# Reading the interface between a minibinder and a thioredoxin

The starting design is an 88-residue helical minibinder that rests helices 1 and 4 against a thiol reductase thioredoxin from Burkholderiales.

Starting design: SFSPRQRALIVASMREVKRLLAAAPRLSNAEHARQIDALARELRAAFPAEREKFEEFQRMLAEGRDPEEVLNQVGALVFQLQREMRRQ

Target: MPSLNSDKKSWWMLCLCAEWCNVCRALRPEFESLATDWPHIRFAWVDVEDEEALVGELEIETFPTLLIGDADEVRFLGPVQPRAQVLARLLAGLTSGDGVALDDSLALAALKAVIQSRG

From binder helix 1, M14, V17, K18 and L21 gather around the target's loop residue W20, and K18 forms a salt bridge with target E49. From helix 4, E68 hydrogen-bonds to target N22, A76 lies against target E61 and F63, and F79 covers target V48 and E49. Binder Q80 and R83 hydrogen-bond to the target's loop backbone between G56 and I60, while R83 and R86 pair with target E52.

All structures and binding effects here are computed rather than measured, so they may be mistaken.

## A76→Q

Binder A76 sits against target E61 and F63. Would you predict that A76→Q makes a better or a worse binder?

Result: A worse binder, by prediction. The variant cannot be placed reliably on the target. Glutamine is probably too large for a spot where helix 4 runs close to the target's loop, and A76 stays.

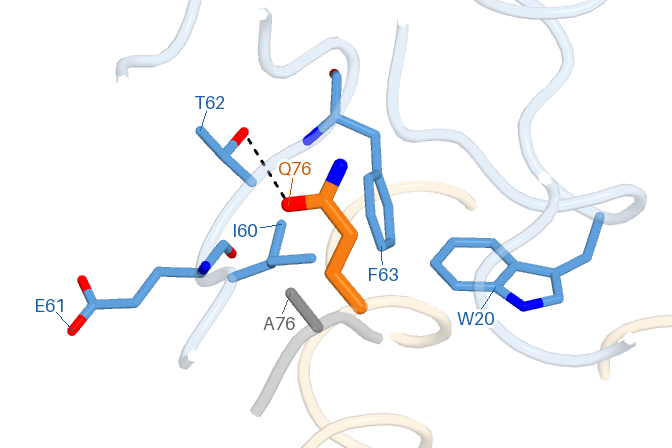
A76→Q, with the old side chain gray, the new one orange, and target W20, I60, E61, T62 and F63 blue. Here and below, any dashes link polar atoms that lie close in one sampled model; some don't hold up in repeat predictions, and the text doesn't count them.

## R86→K

Binder R86 forms a salt bridge with E52 on a target helix. Is R86→K a good or a bad idea for binding?

Result: Neither, really; predicted binding holds steady. Lysine makes the same bridge, suggesting that either positive side chain serves. The design keeps R86.

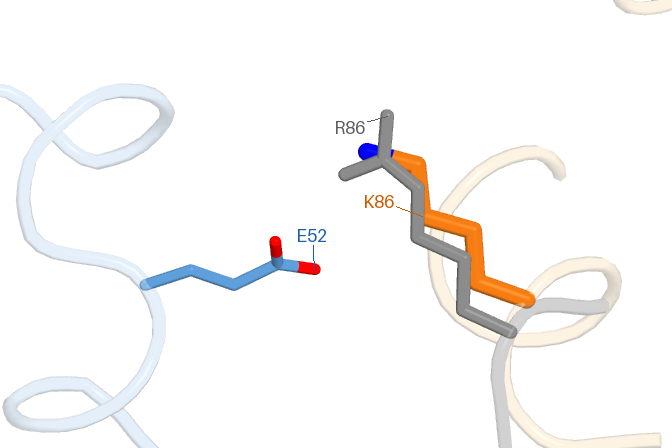
R86→K beside target E52.

## K18→Q

Binder K18 leans on target W20 and pairs with target E49. Is K18→Q expected to enhance or reduce affinity?

Result: It is expected to reduce it, and no dependable binding arrangement emerges. Neutral glutamine cannot form the salt bridge, which may explain the loss. K18 remains.

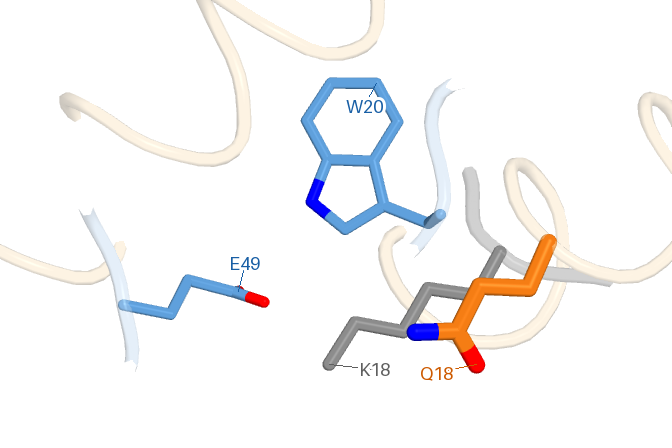
K18→Q with target W20 and E49.

## K18→R

Arginine now replaces that same lysine beside target W20 and E49. How would you assess K18→R: a better or a worse binder?

Result: Neither; modelled binding stays comparable. Arginine preserves both the packing and the salt bridge. Alongside the glutamine variant, this points to a need for positive charge here. The mutation is not carried forward.

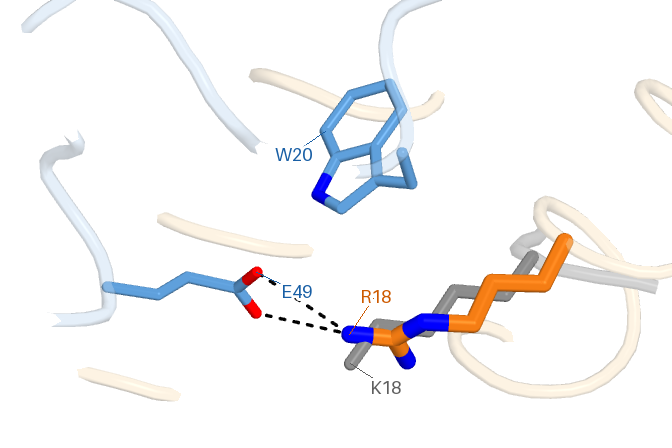
K18→R with target W20 and E49.

## F79→K

The ring of binder F79 covers target V48 and E49. F79→K: good idea or bad idea for binding?

Result: Bad idea; predicted binding drops, and the variant's placement is uncertain. Although target E49 is acidic, a positive charge apparently cannot replace a ring's broad packing surface. F79 stays.

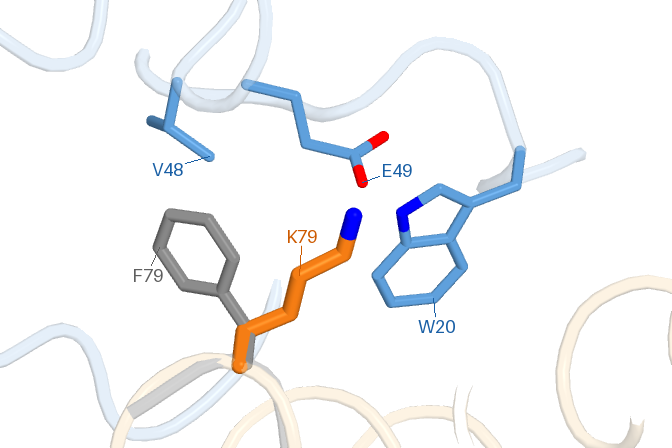
F79→K laid onto the earlier design's pose, near target W20, V48 and E49.

## L21→M

On helix 1, binder L21 touches target W20. Should L21→M be affinity-enhancing or affinity-reducing?

Result: It is expected to be strongly enhancing, and this becomes the best design so far. M21 packs against both target W20 and N22, and its backbone hydrogen-bonds to N22. The flexible, unbranched chain probably follows this surface better than leucine does. The gain comes even though binder M14 leaves target W20, Q80 loses its hydrogen bond to target I60, and R83 loses its salt bridge with target E52.

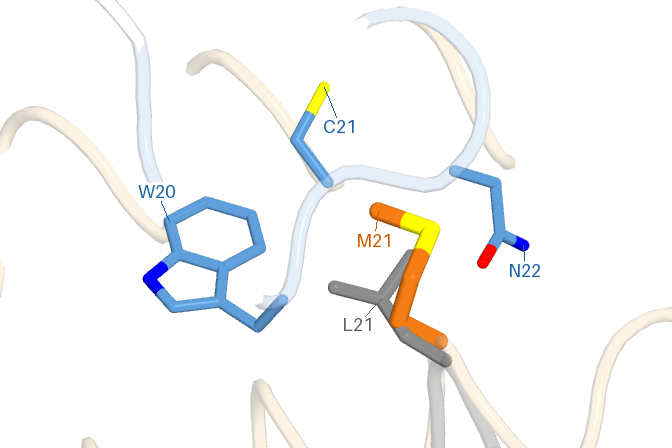
L21→M beside target W20, C21 and N22.

## N72→R

Binder N72, on helix 4, hydrogen-bonds to the backbone of target F63. Does N72→R turn this into a better or a worse binder?

Result: A better binder, as modelled, and R72 joins M21 in the best design so far. Arginine keeps the hydrogen bond and adds packing against target C21 and V23. Its length likely lets it do both jobs.

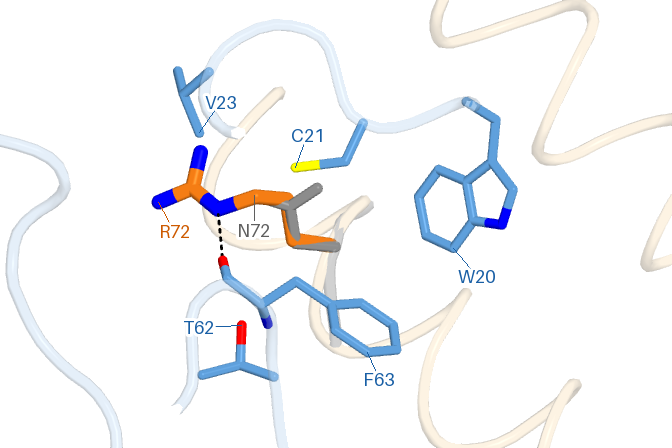
N72→R among target W20, C21, V23, T62 and F63.

## M21→T

Binder M21 now contacts target W20, C21 and N22. Is M21→T a good or a bad move for binding?

Result: A bad move; computed binding falls. Threonine retains the packing and backbone hydrogen bond with target N22 but loses W20 and C21, presumably because it is too short. M21 stays.

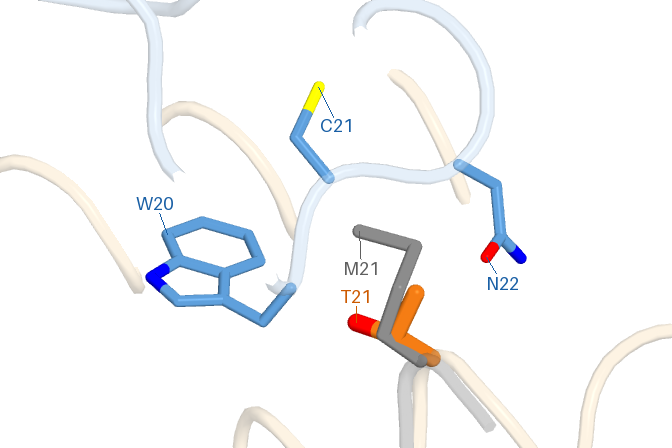
M21→T beside target W20, C21 and N22.

## N29→P, F79→E and R83→A

Binder N29, on helix 2, makes no lasting target contact. F79 covers target V48 and E49, while R83 lies along target E52 and hydrogen-bonds to the backbone of G56 and L58. Are N29→P, F79→E and R83→A together expected to raise or lower affinity?

Result: They are expected to lower it sharply, leaving no trustworthy pose, and none is kept. Glutamate may repel target E49, alanine cannot supply arginine's hydrogen bonds, and proline could alter helix 2. Their separate effects are unknown.

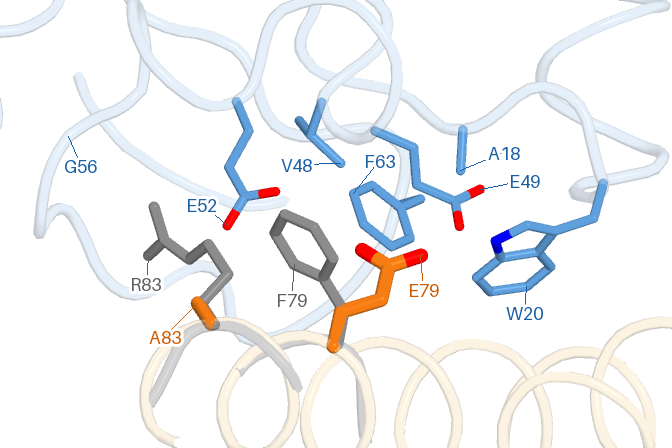
R83→A and F79→E laid onto the earlier design's pose, near target V48, E49, E52 and G56.

## F79→W

Binder F79 still rests on target V48 and E49. Would you judge the F79→W variant a better or a worse binder?

Result: Neither; it is predicted to be comparable. Tryptophan keeps target V48 and trades E49 for I60, while binder R87 gains a hydrogen bond to the backbone of target G56. The site seems to accept a larger ring without rewarding it, so F79 remains.

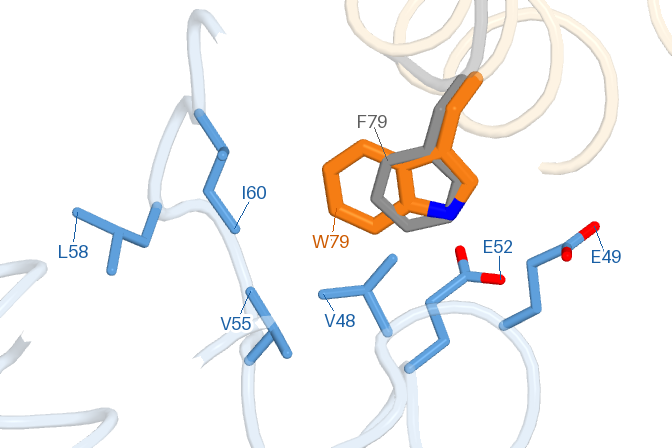
F79→W among target V48, E49, E52, V55, L58 and I60.

## M21→H

Binder M21 spans target W20, C21 and N22. M21→H: good or bad for binding?

Result: Bad; modelled binding weakens, and M21 is retained. Histidine touches target W20 and C21 and keeps the backbone hydrogen bond to N22, but no longer packs against N22. Binder R72 gains contact with target F63. Of leucine, threonine, histidine and methionine, only methionine packs against both W20 and N22, a plausible source of its advantage.

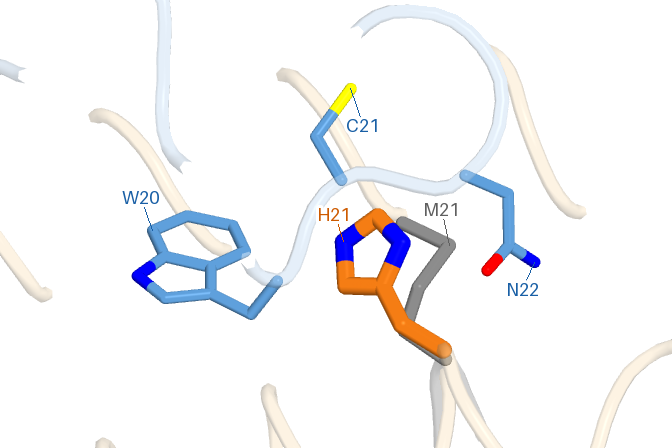
M21→H beside target W20, C21 and N22.

## V17→Y, Q80→L and R83→K

Binder V17 touches target W20, Q80 grazes target L58 and E59, and R83 contacts target E52 and the backbone of G56 and L58. Should V17→Y, Q80→L and R83→K enhance or reduce affinity?

Result: A large reduction is expected, with no clear docking position, and all are discarded. Tyrosine may crowd target W20, leucine's side chain cannot hydrogen-bond, and lysine may bridge backbone oxygens less well than arginine. No single mutation can be blamed.

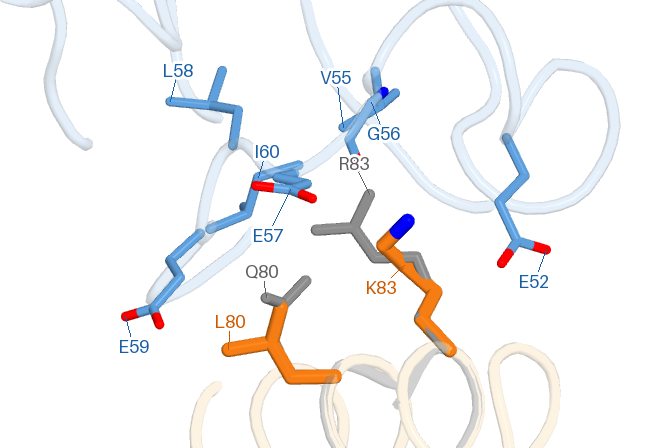
R83→K and Q80→L laid onto the earlier design's pose, by target E52 and V55 through I60.

## E68→L, F79→W and R86→M

Binder E68 brushes target N22 and V23, F79 covers target V48 and E49, and R86 pairs with target E52. Do E68→L, F79→W and R86→M make a better or a worse binder?

Result: A far worse binder is predicted, with an unresolved pose, and the set is dropped. Since F79→W alone is tolerated, the cause probably lies in removing the charges at binder positions 68 and 86, or in the combination.

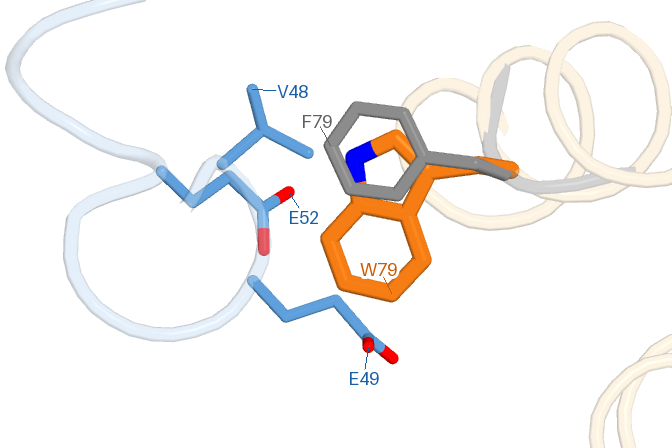
F79→W laid onto the earlier design's pose, near target V48, E49 and E52.

## E68→K

Binder E68 makes only light contact with target N22 and V23. Is the charge reversal E68→K a good or a bad idea?

Result: A very bad idea; predicted binding drops steeply, so E68 stays. Lysine finds no stable partner on the target. Binder K18 loses its bridge to target E49, M21 its packing with target N22, and R72 its contact with target C21, although R83 regains its bridge to target E52. A positive charge one turn from binder R72 may unsettle the surrounding interface.

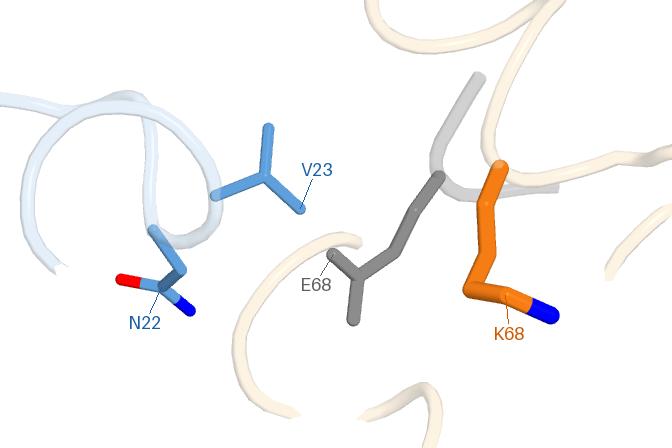
E68→K beside target N22 and V23.

## Q73→Y, F79→H and Q80→N

Binder Q73 skims target E61 and T62, F79 covers target V48 and E49, and Q80 just reaches target L58 and E59. Are Q73→Y, F79→H and Q80→N expected to be affinity-enhancing or affinity-reducing?

Result: They are expected to be enhancing, and all enter the best design so far. Y73 packs against target E61 and T62, with its backbone hydrogen-bonded to T62. H79 preserves phenylalanine's contacts. N80 meets target E59 and hydrogen-bonds to the backbone of I60. Binder A76 exchanges target E61 for I60 and T62, and R83 adds target V55. A closer fit along the loop may explain the gain, but the credit belongs to the set.

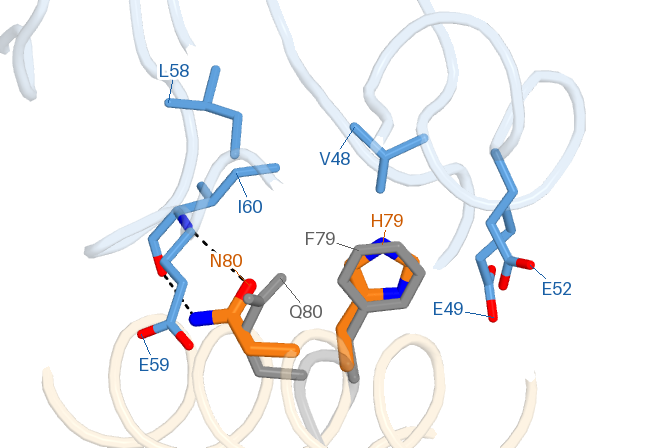
F79→H and Q80→N among target V48, E49, E52, L58, E59 and I60.

## M21→Q, R72→W and Q82→S

Binder M21 holds target W20 and N22, R72 reaches target C21, V23 and the F63 backbone, and Q82 lightly contacts target E49 and E52. M21→Q, R72→W and Q82→S: good or bad for binding?

Result: Bad; computed binding falls greatly, no reliable complex emerges, and none is adopted. Polar glutamine and rigid tryptophan may fit poorly where long, flexible side chains pack, though the individual effects cannot be separated.

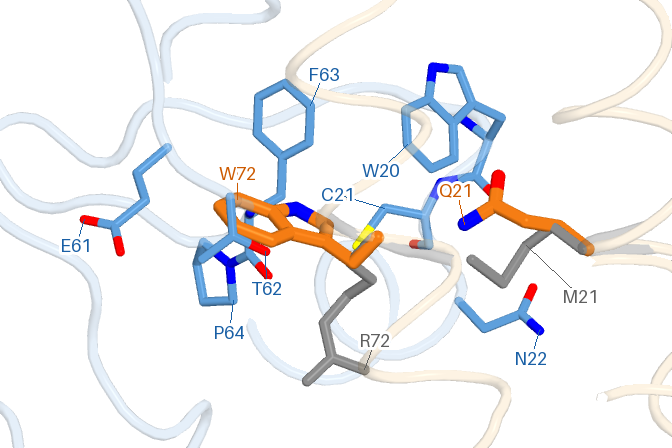
R72→W and M21→Q laid onto the earlier design's pose, near target W20, C21, N22 and F63.

## R87→H

Binder R87, near the end of helix 4, lies against target E57 and forms a salt bridge with it. Does R87→H give a better or a worse binder?

Result: Neither; predicted binding stays comparable, and R87 is kept. Histidine only grazes target E52. Binder R83 picks up packing and a backbone hydrogen bond at target E57 while releasing V55 and G56, and binder H79 loses target E49. The shift of R83 may compensate for the missing bridge.

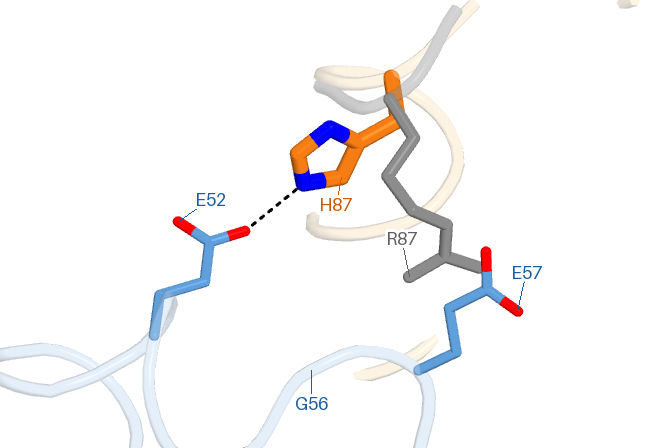
R87→H near target E52, G56 and E57.

## What this target wants from a binder

The best design overall carries L21→M, N72→R, Q73→Y, F79→H and Q80→N. It is predicted to bind far better than the start, with a confidently modelled interface.

Its sequence: SFSPRQRALIVASMREVKRLMAAAPRLSNAEHARQIDALARELRAAFPAEREKFEEFQRMLAEGRDPEEVLRYVGALVHNLQREMRRQ

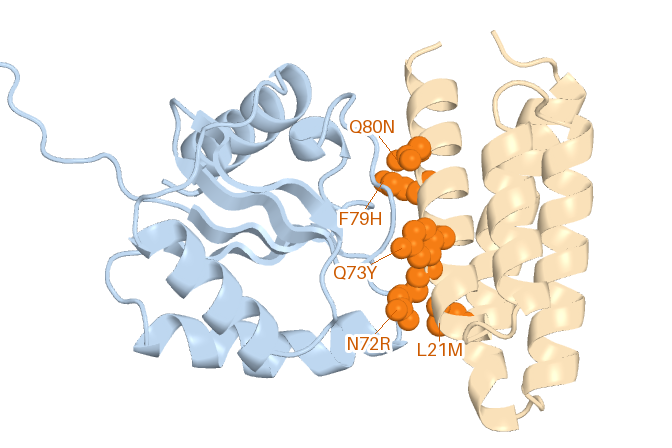
The final complex, with the target pale blue, the binder pale orange, and side chains that differ from the start as orange spheres.

On binder helix 1, the predictions favor packing around target W20: valine at 17, lysine or arginine at 18 to pair with target E49, and methionine at 21 to reach target N22 as well.

On helix 4, they favor glutamate at 68 near target N22, a long arginine at 72 spanning target C21, V23 and the F63 backbone, and a small alanine at 76. Position 79 suits an aromatic ring over target V48, with Y73, H79 and N80 supported as a group. Binder R83 hydrogen-bonds to the target's loop backbone, though its contribution is never isolated. Either arginine or lysine at 86 pairs with target E52, while the salt bridge from 87 appears dispensable.

The predictions argue against glutamine at binder positions 18 or 76, threonine or histidine at 21, and lysine at 79. They weigh heavily against lysine at 68, where even a lightly contacting residue appears to support the interface around it.